The target was a winged helix-turn-helix DNA-binding domain protein from an unclassified Caudoviricetes virus, or possibly one domain of it. The site covered a helical surface, the loop leading into it and a neighbouring pair of strands, with hydrophobic side chains bordered by acidic ones.

Target sequence: MYSIQRLASMLTGGDVVAGCYYKILKAVHDGNLRDYDLNIDIYCNALSYLERCHAIKMLDSDDWAITDFGKDVVTRAENMK

Starting nanobody: QVQLVESGGGLVQPRGSLRLSCAASGFNIGVLRMSWYRQAPGKEREMVSTISMSGSTINYSDSVKGRFTISRDNAKNTVYLHMNSLKPEDTAVYYCNARAGRNSPWGQGTQVTVSS

The predicted pose of the binder on its target:
Amino acid sequence: MYSIQRLASMLTGGDVVAGCYYKILKAVHDGNLRDYDLNIDIYCNALSYLERCHAIKMLDSDDWAITDFGKDVVTRAENMK
Amino acid sequence: QVQLVESGGGLVQPRGSLRLSCAASGFNIGVLRMSWYRQAPGKEREMVSTISMSGSTINYSDSVKGRFTISRDNAKNTVYLHMNSLKPEDTAVYYCNARAGRNSPWGQGTQVTVSS
Repeated sequence: MYSIQRLASMLTGGDVVAGCYYKILKAVHDGNLRDYDLNIDIYCNALSYLERCHAIKMLDSDDWAITDFGKDVVTRAENMK
Repeated sequence: QVQLVESGGGLVQPRGSLRLSCAASGFNIGVLRMSWYRQAPGKEREMVSTISMSGSTINYSDSVKGRFTISRDNAKNTVYLHMNSLKPEDTAVYYCNARAGRNSPWGQGTQVTVSS
């Protein structure tokens, strides 16, 4: 299990793929999970990764929601910008 | 690479049955809502059925409700369409696709022909 700081640092550290994962986390946070710039494989990998890290969760309504942990990661990541 | 491959189509008599498969490679369909579509000659592609990521929510178009059954096996990265009581109006090329993201691939489809 990642700490808030460790995950925020990984997602904002300048790696292109990690940056794509952060875009997906932010889209879930903002309630707007639409990103037509990402290939379907990167999109799916981001969702799987973020779920494994407990930053997002699947709802019964077939949507993704941010967790409290995920919210804290977004807050930390935005403060590091 | 990223690919969807539909299979299981063929020529069948009215009131017959077919089982279609859609195998995905290069991406995990387990995090996606998946749908079956069909396109008959001279018609627009139409949604036939959709299944949620977990399989818990399923919808059918009115034209196939009660006759077709969608299912998924996420461990095999595959979606199925069991078609029963087939009618000539079911004749079409059948495609599967995701309803998430904008760069979801289309496969070549699988032809279903219901003869009279």

At the outset, the binder's Phe27, Val31 and Leu32 in CDR1 covered target Ile40, Tyr43, Cys44, Leu47 and Trp64. Binder Arg33 formed a salt bridge with target Asp62, Met53 in CDR2 lay against the strands, and CDR3 reached target Leu38, Ile40 and Tyr43. Each design below was compared with its parent, the best design up to that point. All structures and effects on binding came from computational prediction, not from experiments.

## Design 1: Phe27 to Pro

Changing Phe27 to Pro in CDR1 was predicted to be deleterious. The aromatic ring had rested on target Ile40, Asp41 and Cys44, whereas the proline variant could not be placed reliably. Losing the ring or constraining the backbone may have been responsible.

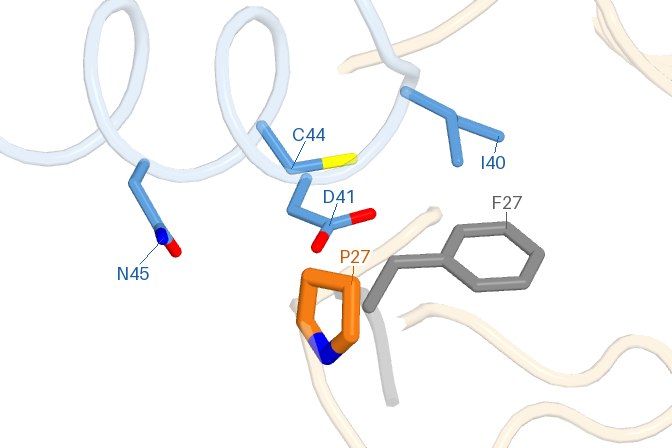
Binder Phe27 (gray) to Pro (orange), with target Ile40, Asp41, Cys44 and Asn45 in blue. Throughout, dashed lines are the polar contacts of just the one model drawn; the discussion ignores those that don't recur across predictions.

## Design 2: Ser54 to Leu and Ile58 to Thr

Together, Ser54 to Leu and Ile58 to Thr in CDR2 were predicted to boost binding, and both were carried forward. Leucine reached target Met58, where serine had made no lasting contact. Binder position 58 had no consistent partner before or after. The new hydrophobic contact was plausible, but this design could not separate the replacements.

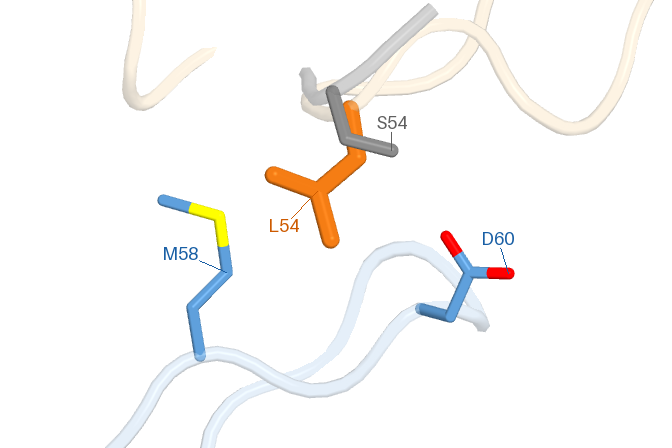
Ser54 to Leu, beside target Met58 and Asp60.

## Design 3: Pro105 to Met

With Pro105 to Met in CDR3, predicted affinity was higher, and this became the parent. Both side chains lay against target Ile40. Binder Arg102, however, traded its contact with target Asp37 for one with Asp35 and gained a backbone hydrogen bond to Tyr36, while binder Val2 left Ile40. Removing proline may have let the loop settle more favorably.

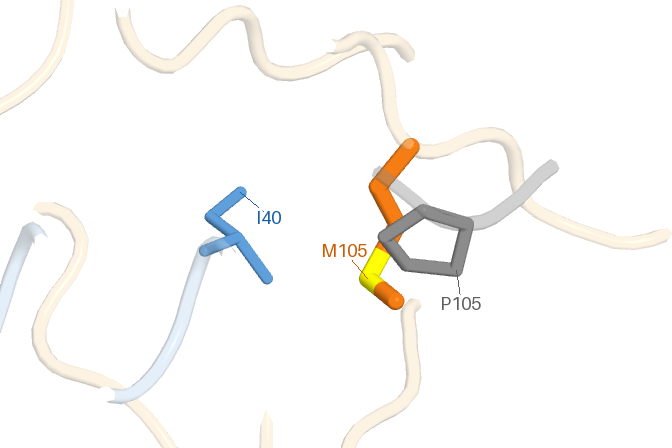
Pro105 to Met, with target Ile40.

## Design 4: Leu54 to Ser

Reverting Leu54 to Ser was predicted to be neutral, so the parent kept leucine. Its contacts with target Met58 and Asp60 disappeared at no evident cost, which cast doubt on them as the source of the gain in design 2.

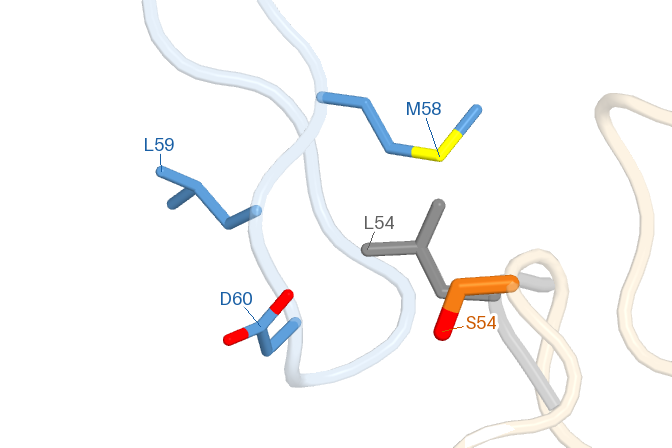
Leu54 to Ser, near target Met58, Leu59 and Asp60.

## Design 5: Phe27 to Trp and Asn28 to Ser

Combining Phe27 to Trp with Asn28 to Ser in CDR1 was predicted to diminish binding sharply. Tryptophan still covered target Ile40, Asp41 and Cys44. Serine lost asparagine's hydrogen bond to target Ser48 and only grazed Cys44 and Asn45, while binder Val31 gained contact with Ser48. The bulkier ring, the missing bond or both could have been to blame.

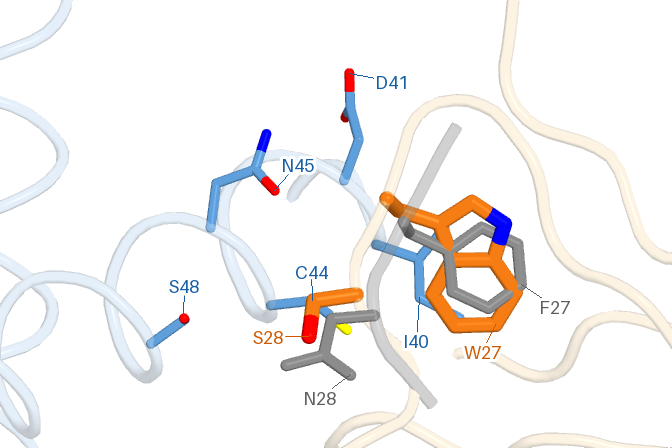
Phe27 to Trp and Asn28 to Ser, with target Ile40, Asp41, Cys44, Asn45 and Ser48.

## Design 6: Val31 to Thr

Val31 to Thr in CDR1 lowered predicted affinity. Valine had nestled against target Cys44, Leu47 and Trp64, and threonine lost the Cys44 contact. As the side chains are similar in shape, the likely problem was a hydroxyl in hydrophobic surroundings.

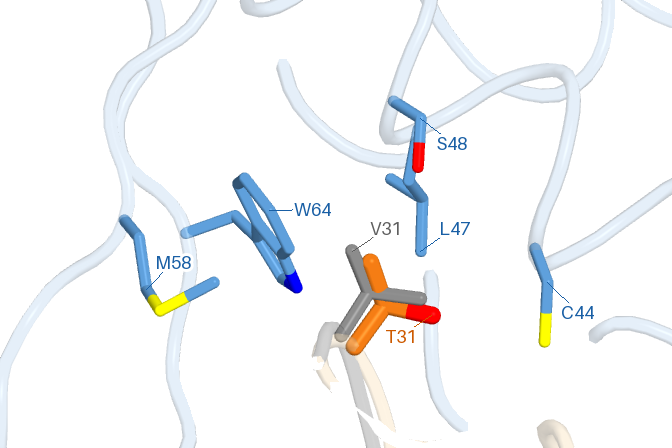
Val31 to Thr, among target Cys44, Leu47 and Trp64.

## Design 7: Ser56 to Ala

Ser56 to Ala in CDR2 left predicted affinity about the same and was not adopted. Serine had only brushed target Asp60 and alanine found no regular partner, so the hydroxyl seemed to add little.

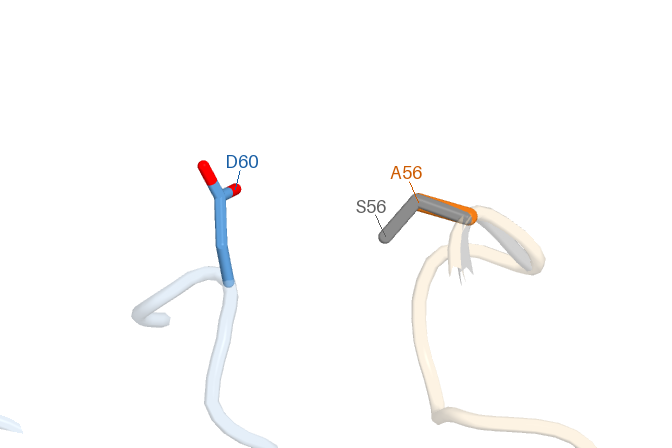
Ser56 to Ala, near target Asp60.

## Design 8: Val31 to Ile

The replacement of Val31 by Ile was predicted to be deleterious. Isoleucine kept the contacts with target Cys44, Leu47 and Trp64 and added Met58, so contacts alone did not explain the result. Taken with threonine, it suggested a spot that suited both valine's size and its nonpolar character.

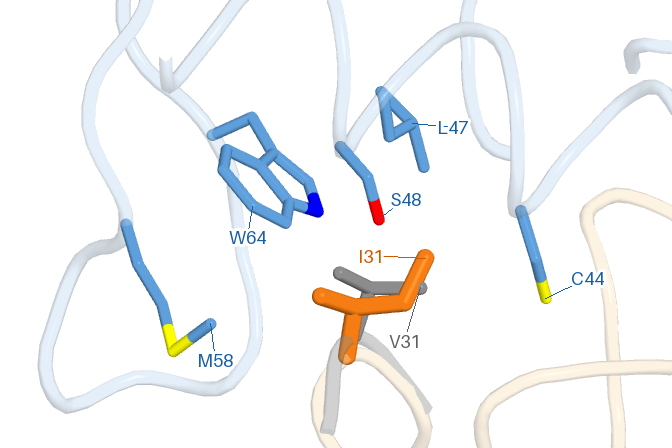
Val31 to Ile, with target Cys44, Leu47, Met58 and Trp64.

## Design 9: Leu54 to Val

Changing Leu54 to Val was predicted to be neutral, and leucine stayed. The shorter side chain still met target Met58 but no longer reached Asp60, a contact that appeared dispensable.

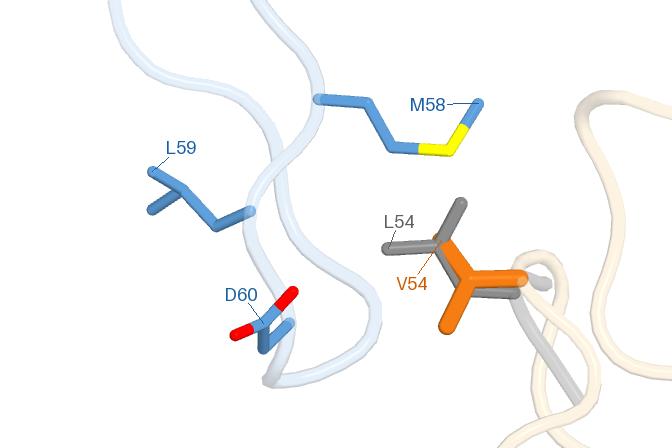
Leu54 to Val, beside target Met58, Leu59 and Asp60.

## Design 10: Ser52 to Ala

Ser52 to Ala in CDR2 made little difference to predicted binding, and the parent was retained. Either residue merely skimmed target Asp62, so there was probably little to lose.

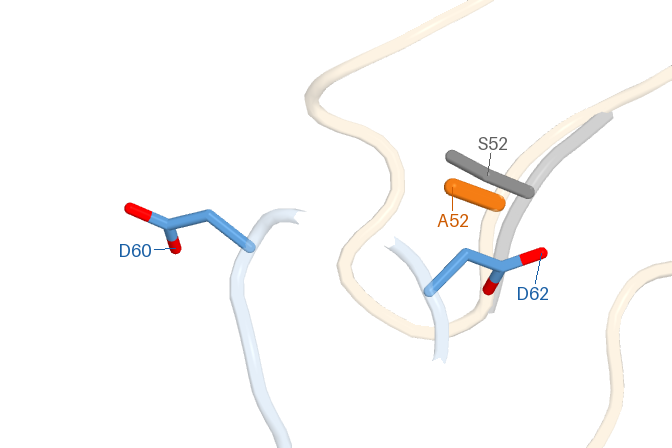
Ser52 to Ala, near target Asp60 and Asp62.

## Design 11: Ala98 to Trp

After Ala98 to Trp in CDR3, predicted affinity was lower. Tryptophan pressed against target Ile40, which alanine had scarcely reached. Meanwhile binder Ala100 lost target Ile40, binder Arg102 lost its packing against target Asp35, and binder Val2 shifted from target Asp41 to Ile40. The large ring seemed to make room by disturbing its neighbours.

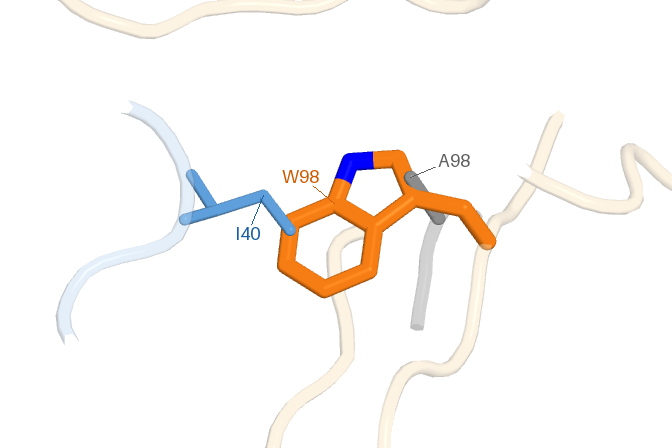
Ala98 to Trp, with target Ile40.

## Design 12: Asn103 to Lys

Asn103 to Lys in CDR3 was predicted to be neutral and was not kept. Asparagine's hydrogen bond to the backbone of target Leu38 gave way to packing against Asp37 and Leu38, a salt bridge with Asp37 and a hydrogen bond to Asn39. These gains may only have offset the lost bond and the cost of ordering a flexible lysine.

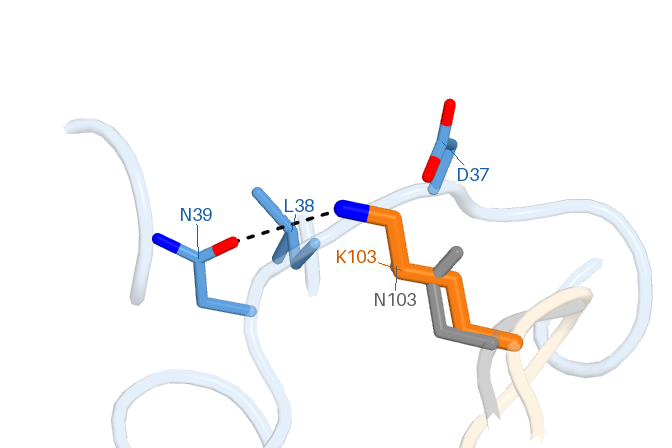
Asn103 to Lys, beside target Asp37, Leu38 and Asn39.

## Design 13: Gly30 to Arg

Changing Gly30 to Arg in CDR1 was predicted to be beneficial, giving a new parent. Glycine had made only glancing contact with target Met58, whereas arginine formed a salt bridge with Glu51. Its length and charge probably helped by engaging an acidic group beside the hydrophobic patch.

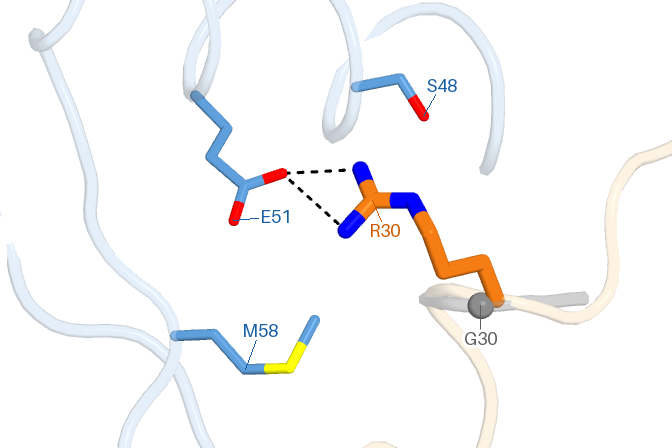
Gly30 to Arg, with target Ser48, Glu51 and Met58.

## Design 14: Arg102 to Ser

With Arg102 to Ser in CDR3, predicted affinity was essentially unchanged, and arginine stayed. The contacts with target Asp35 vanished, but the backbone-to-backbone hydrogen bonds with Arg34 and Tyr36 survived, and serine added a bond to the Tyr36 backbone. The main chain apparently mattered more than the side chain here.

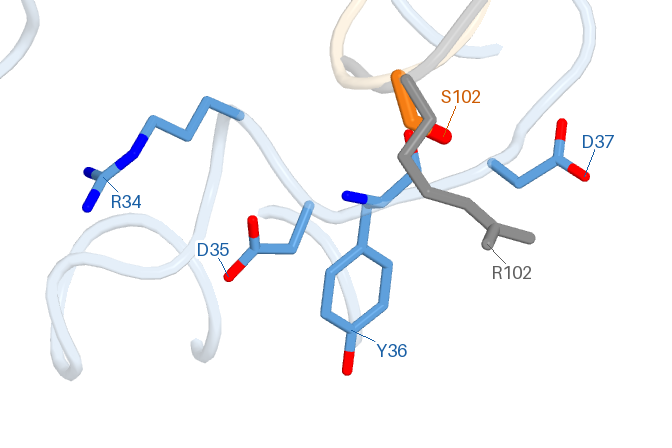
Arg102 to Ser, alongside target Arg34, Asp35, Tyr36 and Asp37.

## Design 15: Thr57 to Glu and Gly101 to Asp

Thr57 to Glu in CDR2, paired with Gly101 to Asp in CDR3, was predicted to diminish binding. Position 57 lost a faint contact with target Asp60. Glycine had sat lightly against target Leu33, Arg34, Tyr36 and Tyr43, while aspartate leaned on Arg34. Binder Arg102 lost its backbone pairing with target Arg34 and Tyr36, and binder Ser52 left target Asp62. A displaced CDR3 or extra negative charge near an acidic surface could explain this, but neither replacement was tested alone.

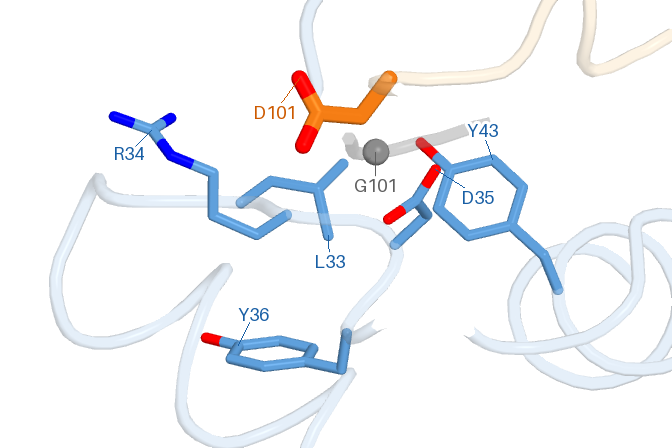
Gly101 to Asp, among target Leu33, Arg34, Tyr36 and Tyr43.

## Design 16: Arg33 to Ala

Arg33 to Ala in CDR1 was predicted to be neutral, leaving the parent in place. Alanine gave up the salt bridge and hardly reached target Asp62, and binder Ser52 also lost its packing there. Charge pairs must compete with water, which may be why this one seemed to contribute little.

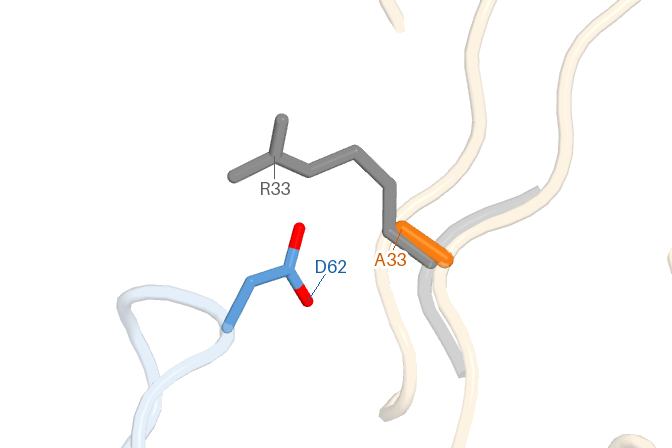
Arg33 to Ala, with target Asp62.

## Design 17: Leu54 to Thr

Leu54 to Thr had no clear effect on predicted affinity and was not adopted. Contacts with target Met58 and Asp60 became marginal, and binder Ser52 stopped packing against target Asp62. Like serine and valine, threonine pointed to a tolerant position.

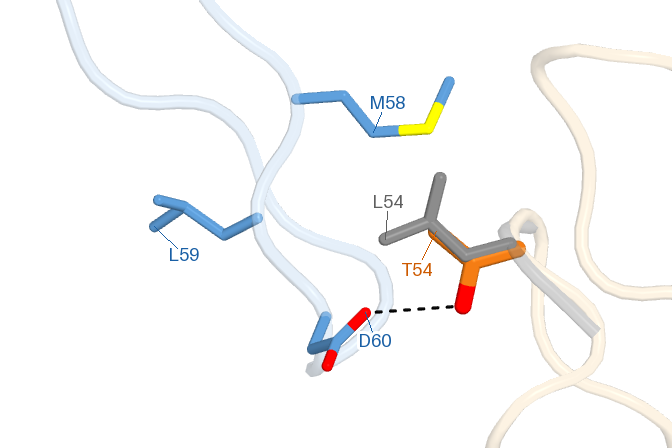
Leu54 to Thr, near target Met58, Leu59 and Asp60.

## The final design and what the target favored

Design 13 was the best overall, with a predicted affinity far higher than that of the starting nanobody. It carried Gly30 to Arg, Ser54 to Leu, Ile58 to Thr and Pro105 to Met, and its interface was modelled with confidence.

Final sequence: QVQLVESGGGLVQPRGSLRLSCAASGFNIRVLRMSWYRQAPGKEREMVSTISMLGSTTNYSDSVKGRFTISRDNAKNTVYLHMNSLKPEDTAVYYCNARAGRNSMWGQGTQVTVSS

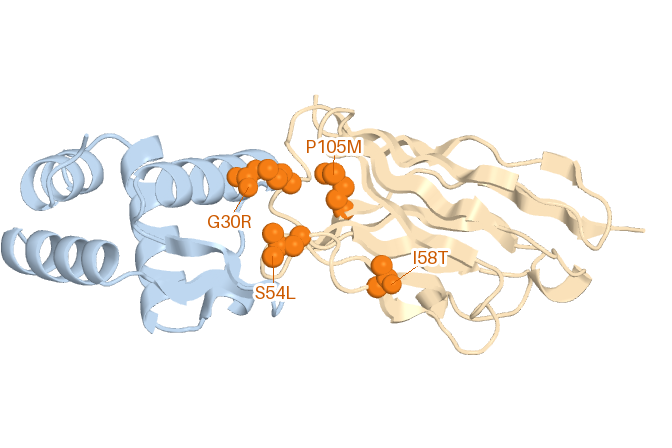
The final complex, with the target in pale blue, the binder in pale orange and side chains that differ from the start as orange spheres.

The predictions favored a closely fitted hydrophobic centre, with binder Phe27 over target Ile40 and Cys44 and a small, nonpolar Val31 against target Cys44, Leu47 and Trp64. Binder Leu32, Met53 and Ala100 completed that surface, although they were never varied. At the edge, the predictions preferred a long, positive side chain at binder position 30, where arginine paired with target Glu51. In CDR3, they favored methionine over proline at 105 and a backbone at 102 able to bond with target Arg34 and Tyr36.

Binder positions 33, 52, 54, 56, 102 and 103 tolerated the replacements tried, so a visible contact was not necessarily an important one. The predictions argued against proline at 27, a polar or larger residue at 31 and a bulky ring at 98. They also disfavored Trp27 with Ser28 and the acidic Glu57 with Asp101, each judged only as a pair.